# A minibinder along the strands of an S49 peptidase

Consider a phenylalanine on a β-strand, its ring met by isoleucines from opposite ends of a binder's chain. It belonged to our target, an S49 family peptidase from Methanonatronarchaeia, and its partner was a 76-residue minibinder. The structures and binding outcomes here were all computed, with no experimental measurement behind them.

The target sequence: MDKVRENDRYKAVVFEINSPGGSPYKSKEIGDKIEEMDKFTVASIGEVGASGAYWIASACDLVLAEKLSTVGSIGTLSVRPDFSELLKKIGIEMDVESKGRYKEFGMPFTEPTEEEKEVREKVLNNINNMFKEHVQDNRNIKDDGDVFEGKVYLGDEALEVGLIDEIGGREEAIEACKKEIGKEELTVFDFSEKIGKGPSIKDLFK

The starting binder: GETEYRILAIRDDDDDGELQAIEITARDDDDDGSIEVTMRSDGSDEEDIAERIREAIEQATDPIIQAVLQIALDLL

Structure prediction before any mutation:
């Protein structure tokens, strides 16, 4: 009972996002948690809210970006360098042993087989479909087919196609929260504590 | 800092009728490749601060700053 009341004290959350993206798995995990919140959520995209970062932002109730924000990049890619020709030219031959039919897939030392390409394509398609479905479930996209092809939009363009709700930043996001809760005053106390890694030599001179 | 996430968790304390917030910033520190986490709070019970956000979610570097510090530790 008390745990439920503590959660009820938090009425809204602003997620300020400045990121080109990240792991699809973790982006989806965060998005799922945002969707399950019983709170008003606002995404405030700074310079970049692309790919996995847009996955997260689009899970919010309200999505804001600036006119020059870059938004979208709804698509997936996989990059595999192929150094096999270079290695051959300098006289190096890689002798790879593995167990498991798929264990060597993705290695940069050998030319990819057609089976390897097919397996990787299936993985990319599955992830891409999850991303597309997530955005479609949360957004009313007004698009002719480019949104889900990995296109990047400036904020004004993103607004036109429905990727964001309003042009605005942190201040506008906070105002949306105040309006949703029905209060006009917000205090953020200036007490800061740095946490994370232990001290380094650099930290000792601060 | 190229990648930054900030959570502003906004609460309505019963006592004074105004909103208060806890702000947690998680950012990739470009200078030495480390992750920096900062918090701003009024010094209240969030001071065990969910045990220093579970010791900065075990010295996070990944992925997506350990799920944005486990979504600001399940919003305290």
């Amino acid at each position: 009972m008390d745990k439920v009341r503590e959660n009820d004290r938090y009425k809204a959350v602003v997620f300020e996002i400045n990121s080109p993206g990240g792991s699809p798995y973790k982006s989806k995990e965060i998005g799922d948690k945002i969707e399950e919140m019983d709170k008003f959520t606002v995404a405030s995209i700074g310079e970049v809210g692309a790919s996995g970062a847009y996955w997260i932002a689009s899970a919010c109730d309200l999505v804001l970006a600036e006119k020059l924000s870059t938004v979208g990049s709804i698509g997936t890619l996989s990059v595999r360098p192929d150094f096999s020709e270079l290695l051959k030219k300098i006289g190096i031959e890689m002798d790879v042993e593995s167990k498991g039919r798929y264990k060597e897939f993705g290695m940069p030392f050998t030319e990819p087989t057609e089976e390897e390409k097919e397996v990787r394509e299936k993985v990319l398609n599955n992830i891409n479909n999850m991303f597309k479905e997530h955005v479609q479930d949360n957004r009313n996209i007004k698009d002719d087919g480019d949104v889900f092809e990995g296109k990047v939009y400036l904020g004004d363009e993103a607004l036109e196609v429905g990727l964001i709700d309003e042009i605005g930043g942190r201040e506008e996001a906070i105002e949306a929260c105040k309006k949703e809760i029905g209060k006009e005053e917000l205090t953020v106390f200036d007490f800061s504590e740095k946490i994370g890694k232990g001290p380094s030599i650099k930290d000792l001179f601060k | 800092g190229e990648t930054e996430y900030r959570i502003l968790a906004i609460r309505d304390d019963d006592d004074d009728g105004e909103l208060q917030a806890i702000e947690i910033t998680a950012r990739d520190d470009d200078d030495d490749g480390s992750i920096e986490v900062t918090m701003r709070s009024d010094g209240s019970d969030e001071e065990d601060i969910a045990e220093r956000i579970r010791e900065a979610i075990e010295q996070a570097t990944d992925p997506i700053i350990q799920a944005v510090l486990q979504i600001a530790l399940d919003l305290l």

That ring was the target's Phe15, and the isoleucines were the binder's Ile7 and Ile71. The binder's first strand paired with the target strand running from Lys11 to Asn18, while its third followed the target from Phe191 to Ile195. Each step made substitutions in the best design so far, which we will call the template.

## The Phe15 patch and the paired strands

Had the binder taken on step 1's I22Y and I71K, the predicted result would have been a large loss of binding. Binder Ile22 had rested on target Tyr10, and binder Ile71 among target Phe15, Ile30, Lys33 and Met37. The variant could not be placed reliably. Lysine plausibly suited that greasy patch poorly, especially beside another lysine, though the tyrosine may have contributed.

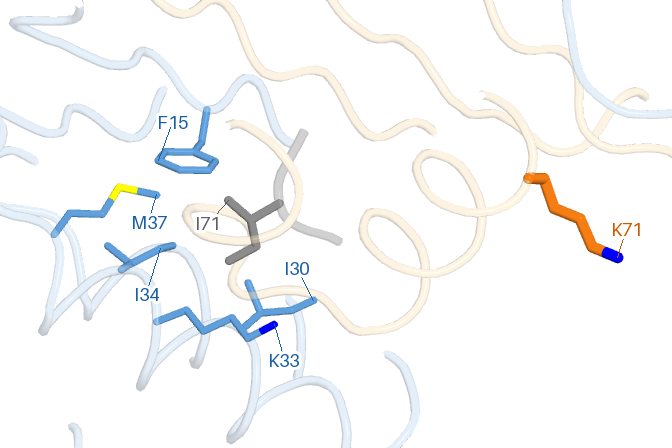
I71K overlaid on the earlier pose near target Phe15, Ile30, Lys33 and Met37, with the old side chain gray, the new orange and target residues blue. Only one of the repeated predictions is pictured each time, with dashes for its possible hydrogen bonds; the text counts only contacts that most of the models share.

Step 2's E4T and M39I probably left the binder holding the target more tightly, by prediction, and gave us a new template. Binder position 4 kept its backbone hydrogen bond to target Asn18. On the third strand, Ile39 gave up methionine's contacts with target Glu193 and Ile195. The contacts did not explain the gain, although both new residues generally favor strands.

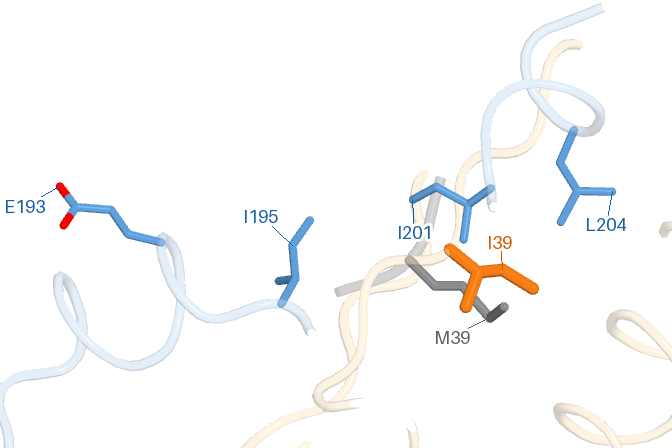
M39I beside target Glu193, Ile195 and Ile201.

In step 3, the variant with E18V and I39M was set against the template, and its predicted binding proved superior, so both were kept. Where the binder's loop residue Glu18 had no stable contact, valine lay against target Glu185, Leu186 and Thr187. The restored methionine touched target Phe191, Glu193 and Ile195 and recovered its backbone bond. Either addition of nonpolar contact could have helped.

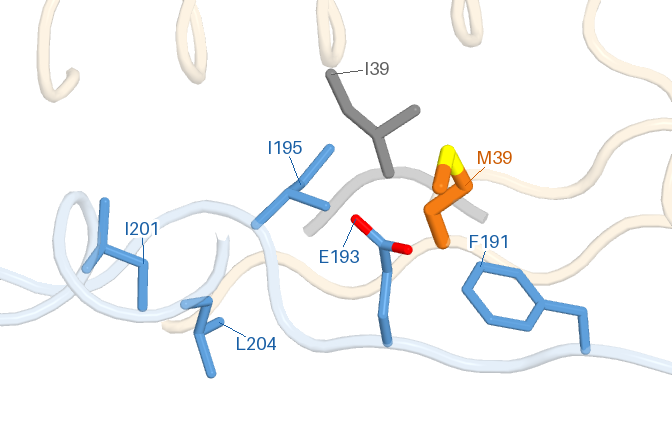
I39M beside target Phe191, Glu193 and Ile195.

For predicted binding, step 4's I22M and L75Y were very harmful. Binder Ile22 had only grazed target Tyr10 and Phe189, whereas binder Leu75 had nestled against target Val13 and Met37. No trustworthy pose emerged. Perhaps the leucine's site could not accommodate a ring, but the two effects were not separated.

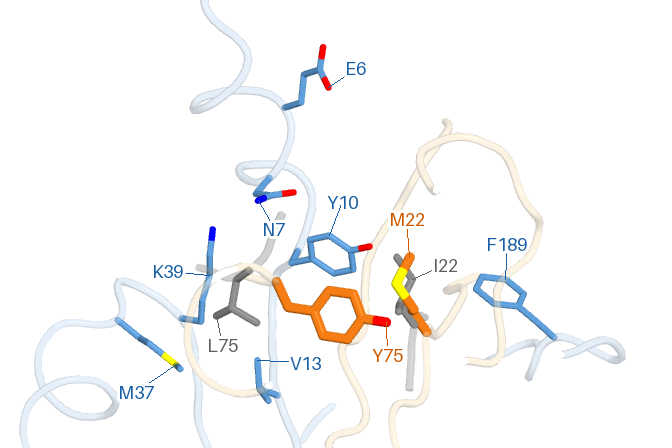
L75Y and I22M with target Tyr10, Val13, Met37 and Phe189.

## Around the target's Phe191 to Pro199 stretch

Against the target, step 5's A60V variant was predicted to perform better than the template, and replaced it. Alanine had made no lasting contact, and valine merely brushed target Lys197, Gly198 and Pro199. Yet target Lys197 gained a salt bridge from binder Asp32, packing from binder Ser34 and a hydrogen bond to its backbone from binder Gln59. This lone substitution may have worked by settling its surroundings.

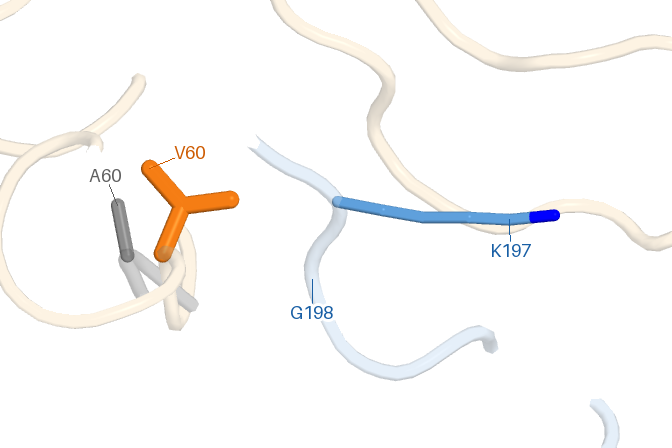
A60V near target Lys197 and Gly198.

Step 6's variant, with R11V and M39Y, was expected to lose a great deal of affinity. Binder Val11 still touched target Arg9 and Tyr10, without arginine's charge repulsion. Binder Tyr39 kept the backbone pairing with target Glu193, added a hydrogen bond there and reached target Phe191. Some packing vanished elsewhere, including binder Val37 on target Gly196, but the contacts hardly explained so large a drop.

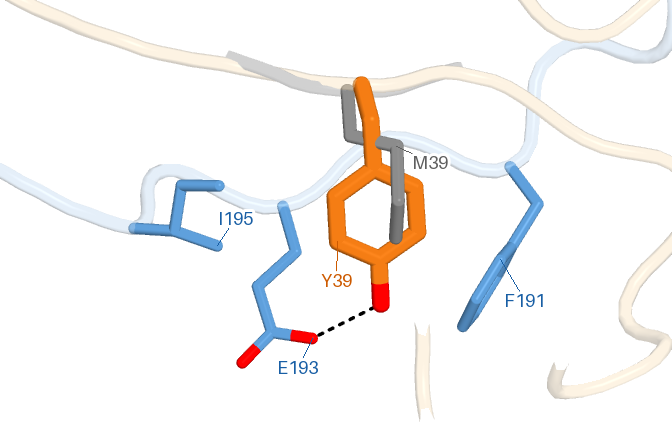
M39Y beside target Phe191, Glu193 and Ile195.

## The Ile30 helix and the flanking loops

Were the binder to have adopted step 7's E46K and I71L, the modelled result would have been weaker binding. Binder Glu46 had formed a salt bridge with target Arg9 and a hydrogen bond with target Tyr10; lysine lost both and brought like charges together. Binder Leu71 stayed on target Phe15 but traded target Ile30 for Met37. The charge reversal seemed the likelier cause, though it was never tested alone.

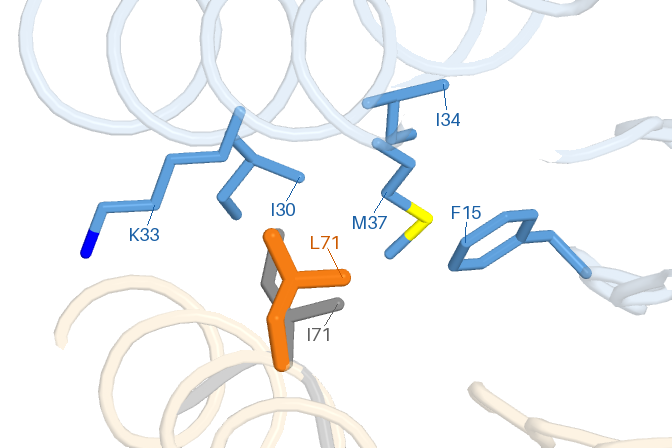
I71L among target Phe15, Ile30, Lys33 and Met37.

In step 8, D42S and V68L probably left predicted binding about as tight as before, and the template stayed. Binder position 42 went from skimming target Asp190 to resting on target Phe189, and the longer Leu68 met target Ile30 more fully. Binder Asp32 lost its salt bridge to target Lys197, so gains and losses may have cancelled.

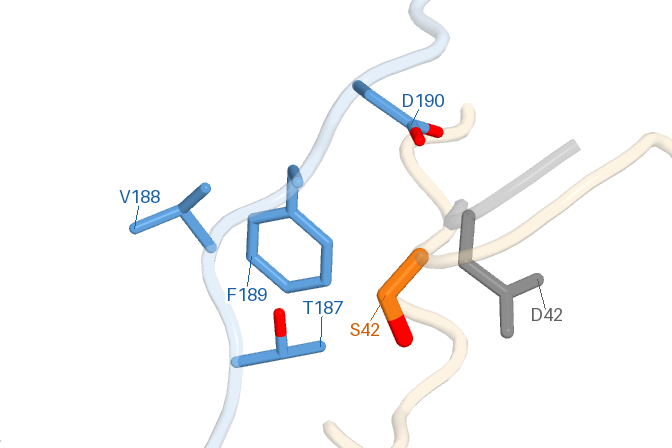
D42S near target Thr187, Phe189 and Asp190.

Set against the template, step 9's Q20M and E46D variant was indistinguishable in computed binding and was not kept. Binder Met20, on the second strand, added target Phe189 to glutamine's contact with target Thr187. Binder Asp46 lost packing on target Tyr10 but kept that hydrogen bond and the bridge to target Arg9. Together with step 7, this suggested that charge mattered more than length at position 46.

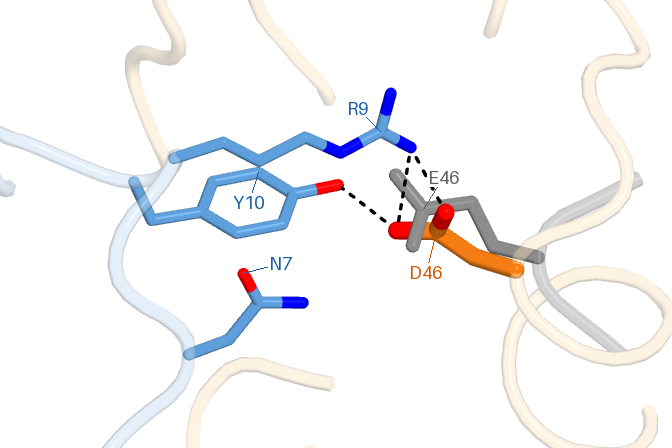
E46D beside target Asn7, Arg9 and Tyr10.

For modelled binding, I64V and L76Y in step 10 were severely damaging. Binder Ile64 had sat against target Gly22, Lys26, Ser27 and Ile30, but valine turned up at target Phe15, Lys33, Ile34 and Met37. Binder position 76 left target Asn7 and Tyr10 for a glancing touch on Gly198 and Pro199. The binder's tail had apparently shifted, and either substitution could have moved it.

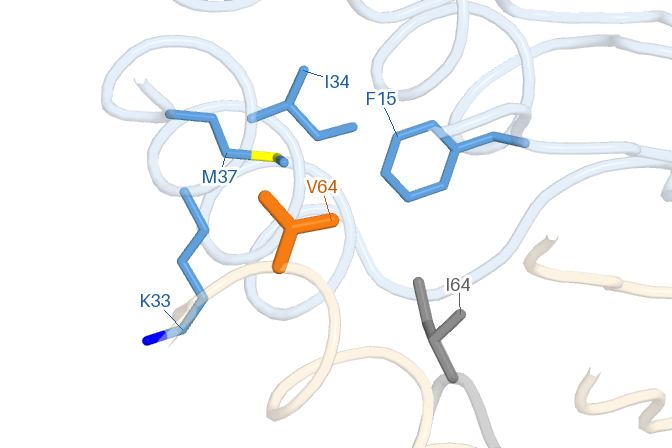
I64V with the old binder overlaid on the new pose, near target Phe15, Lys33, Ile34 and Met37.

Step 11's variant, carrying D28R and D48E, outperformed the template in predicted binding and took its place. Neither binder position, 28 on the second strand or 48 in a loop, held a steady contact with the target before or after. Binder Asp32 and Ser34 even lost contacts with target Lys197. An effect within the binder was possible, but the interface offered no explanation.

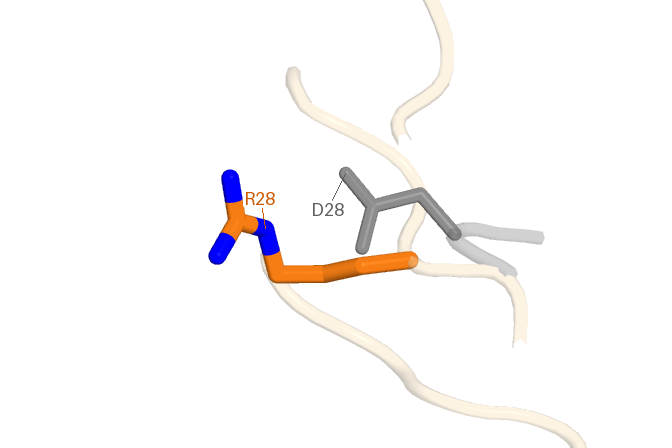
D28R, with no target residue near enough to be drawn.

## Around the target's Met37, Arg9 and Phe189

Had the binder accepted R52N and L75K in step 12, the result would have been a steep fall in predicted binding. Binder Arg52 had bridged to target Glu193 and leaned on target Ile195; binder Leu75 had touched target Val13, Met37 and Lys39. The variant had no dependable pose. Removing a salt bridge and putting charge on a largely nonpolar site were both plausible costs.

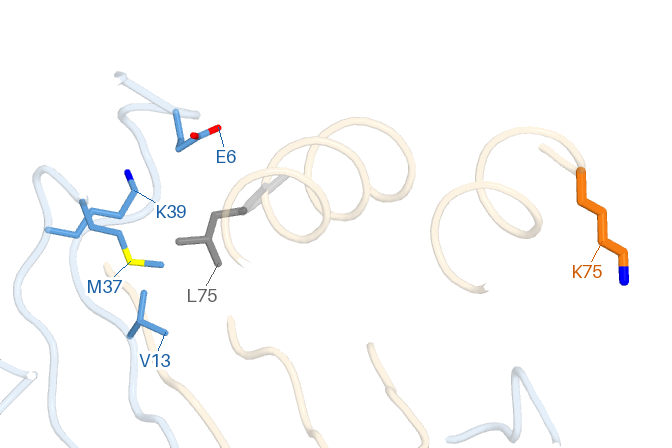
L75K overlaid on the earlier pose, near target Val13, Met37 and Lys39.

Probably, step 13's D12E and A56M left the binder attached less tightly, according to the prediction. Binder Glu12 kept aspartate's backbone bond to target Arg9 but lost the salt bridge to target Lys183, and neighboring binder Asp13 lost its own to Arg9. Binder Met56 touched target Gly196 and Lys197, where alanine had touched Ile195 and Gly196. Extra length may have disturbed either fit.

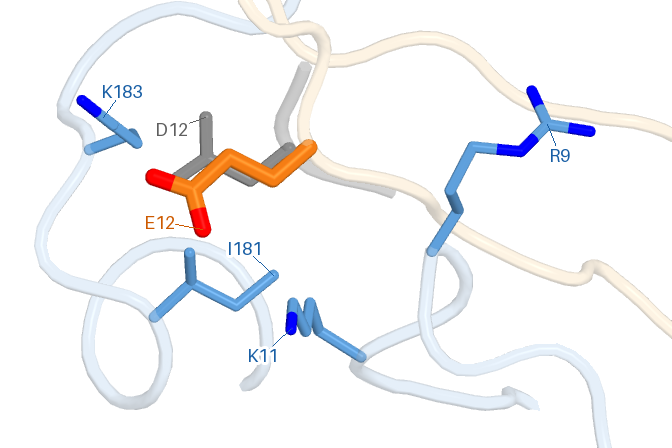
D12E beside target Arg9, Lys11 and Lys183.

For predicted binding, step 14's A9L and D42N were inconsequential, and neither was kept. Binder Leu9 lay on target Tyr10 as alanine had, while binder Asn42 settled on target Thr187, which aspartate had only skimmed. Both positions seemed to allow some variation.

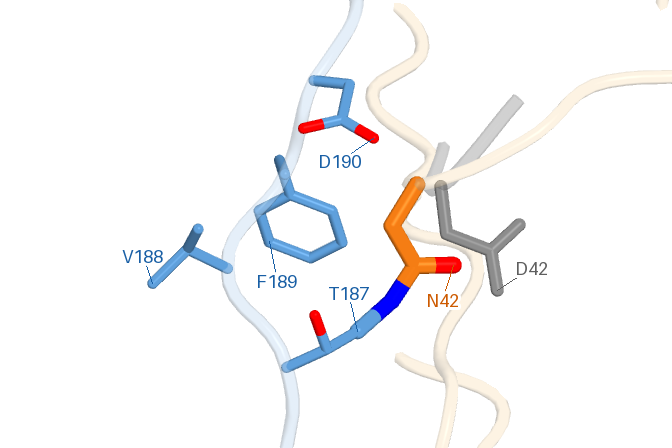
D42N near target Thr187, Phe189 and Asp190.

## The binder's first strand and its surroundings

Against the target, the Y5S and A67F variant of step 15 was computed to perform far worse than the template. Binder Tyr5 had covered target Ile17 and Ser19, hydrogen bonding to the latter, while binder Ala67 had just reached target Glu29 and Ile30. No convincing pose was found. Serine may have left a gap, or phenylalanine may have crowded the target helix.

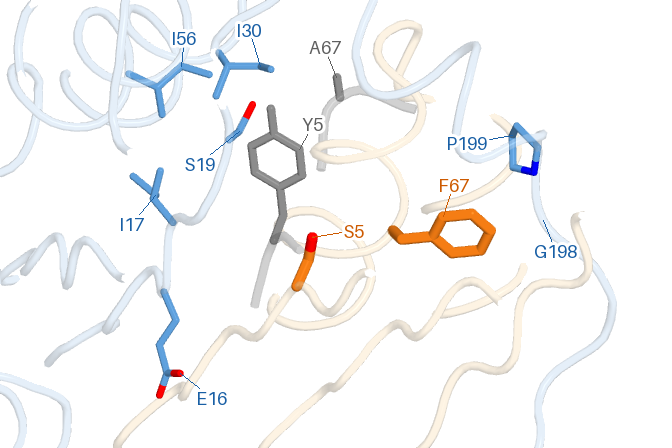
Y5S and A67F with target Ile17, Ser19 and Ile30.

With A9I and L75D, step 16's variant was predicted to lose much of its affinity. Binder Ile9 left target Tyr10 and scarcely met target Ala12. Binder Asp75 gained a salt bridge to target Lys39 but lost leucine's contact with target Val13, and binder Glu46 let go of target Tyr10. The new ion pair apparently could not repay those losses.

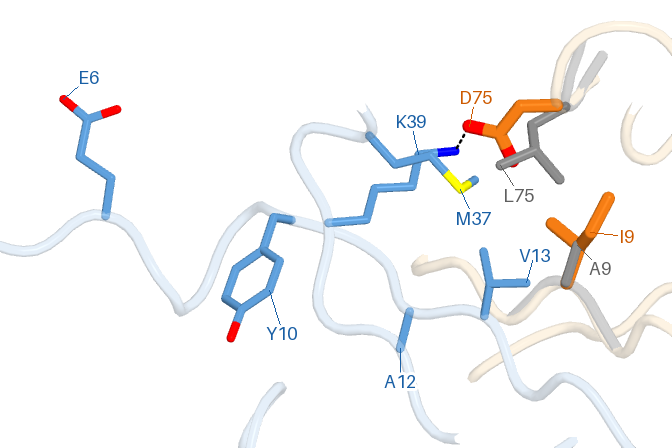
L75D and A9I with target Tyr10, Ala12, Val13, Met37 and Lys39.

Had the binder taken on step 17's R11P and I71A, the expected result would have been far weaker binding. Binder Arg11 had lain along target Arg9 and Tyr10, and binder Ile71 had filled the target's Phe15 patch. The variant's placement was uncertain. Proline, lacking a backbone NH, could have disrupted the strand, and alanine could have left the patch underfilled.

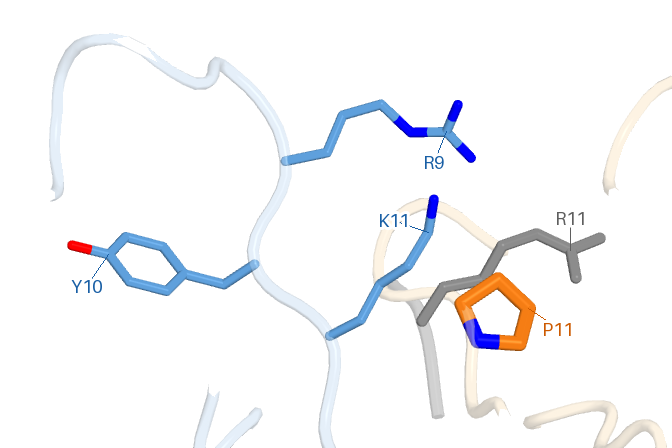
R11P beside target Arg9, Tyr10 and Lys11.

Step 18's E23V and R40Q probably left modelled binding about as tight as the template's, and were not adopted. Binder Val23 lost glutamate's salt bridge to target Arg170, but also its repulsion from target Glu16. Binder Gln40 removed a positive charge near that same arginine and hydrogen bonded to the backbone of target Phe189. These electrostatic changes may have balanced.

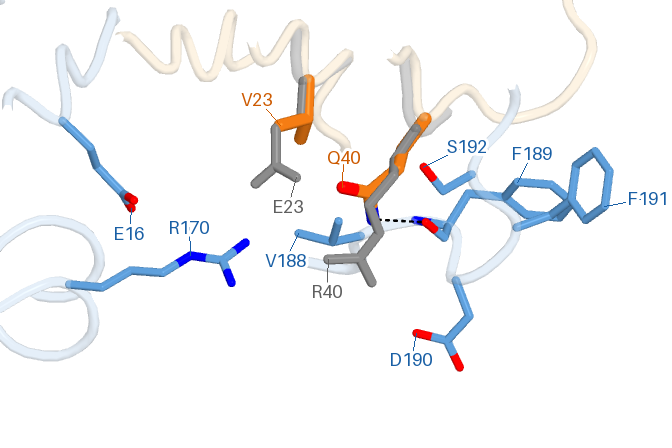
R40Q and E23V with target Glu16, Arg170, Phe189 and Ser192.

## The whole interface

The best design was the template from step 11, carrying E4T, E18V, D28R, D48E and A60V, with Met39 restored. Its predicted binding was far better than the starting binder's, and its interface was modelled with confidence.

Its sequence: GETTYRILAIRDDDDDGVLQAIEITARRDDDDGSIEVTMRSDGSDEEEIAERIREAIEQVTDPIIQAVLQIALDLL

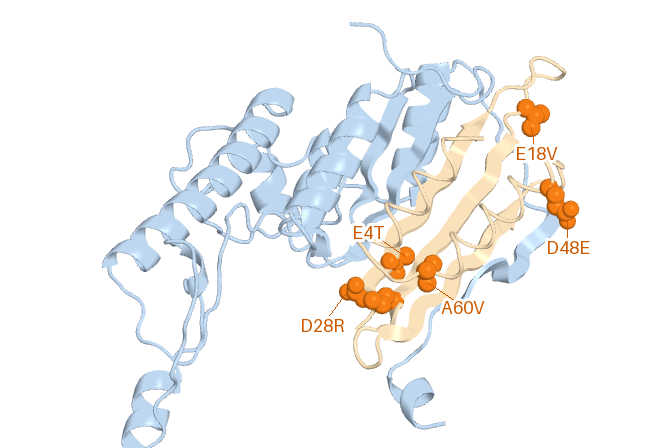
The final complex, with the target pale blue, the binder pale orange and side chains that differ from the start as orange spheres.

So what did this target want? The predictions favored backbone pairing along two target strands, through binder residues 4 to 10 and 35 to 41. Nonpolar binder side chains accompanied it: Tyr5 on target Ile17, Ile7 on target Phe15, Leu8 on target Val14, Val37 and Met39 on target Ile195, and Val18 and Leu19 around target Leu186. Valine at binder position 60 was the only improvement isolated by a single substitution.

The favored designs also kept aliphatic binder residues at Ile64, Ile71 and Leu75, facing the target's Ile30, Phe15 and Met37. They held an acidic residue at binder position 46 for target Arg9, and aspartate at 12 for target Lys183.

The warnings all came from paired substitutions, so individual blame remained uncertain. In the binder, the predictions disfavored charge or a ring at 75, lysine or alanine at 71, a positive charge at 46, proline in the first strand, and smaller side chains at 5 and 64.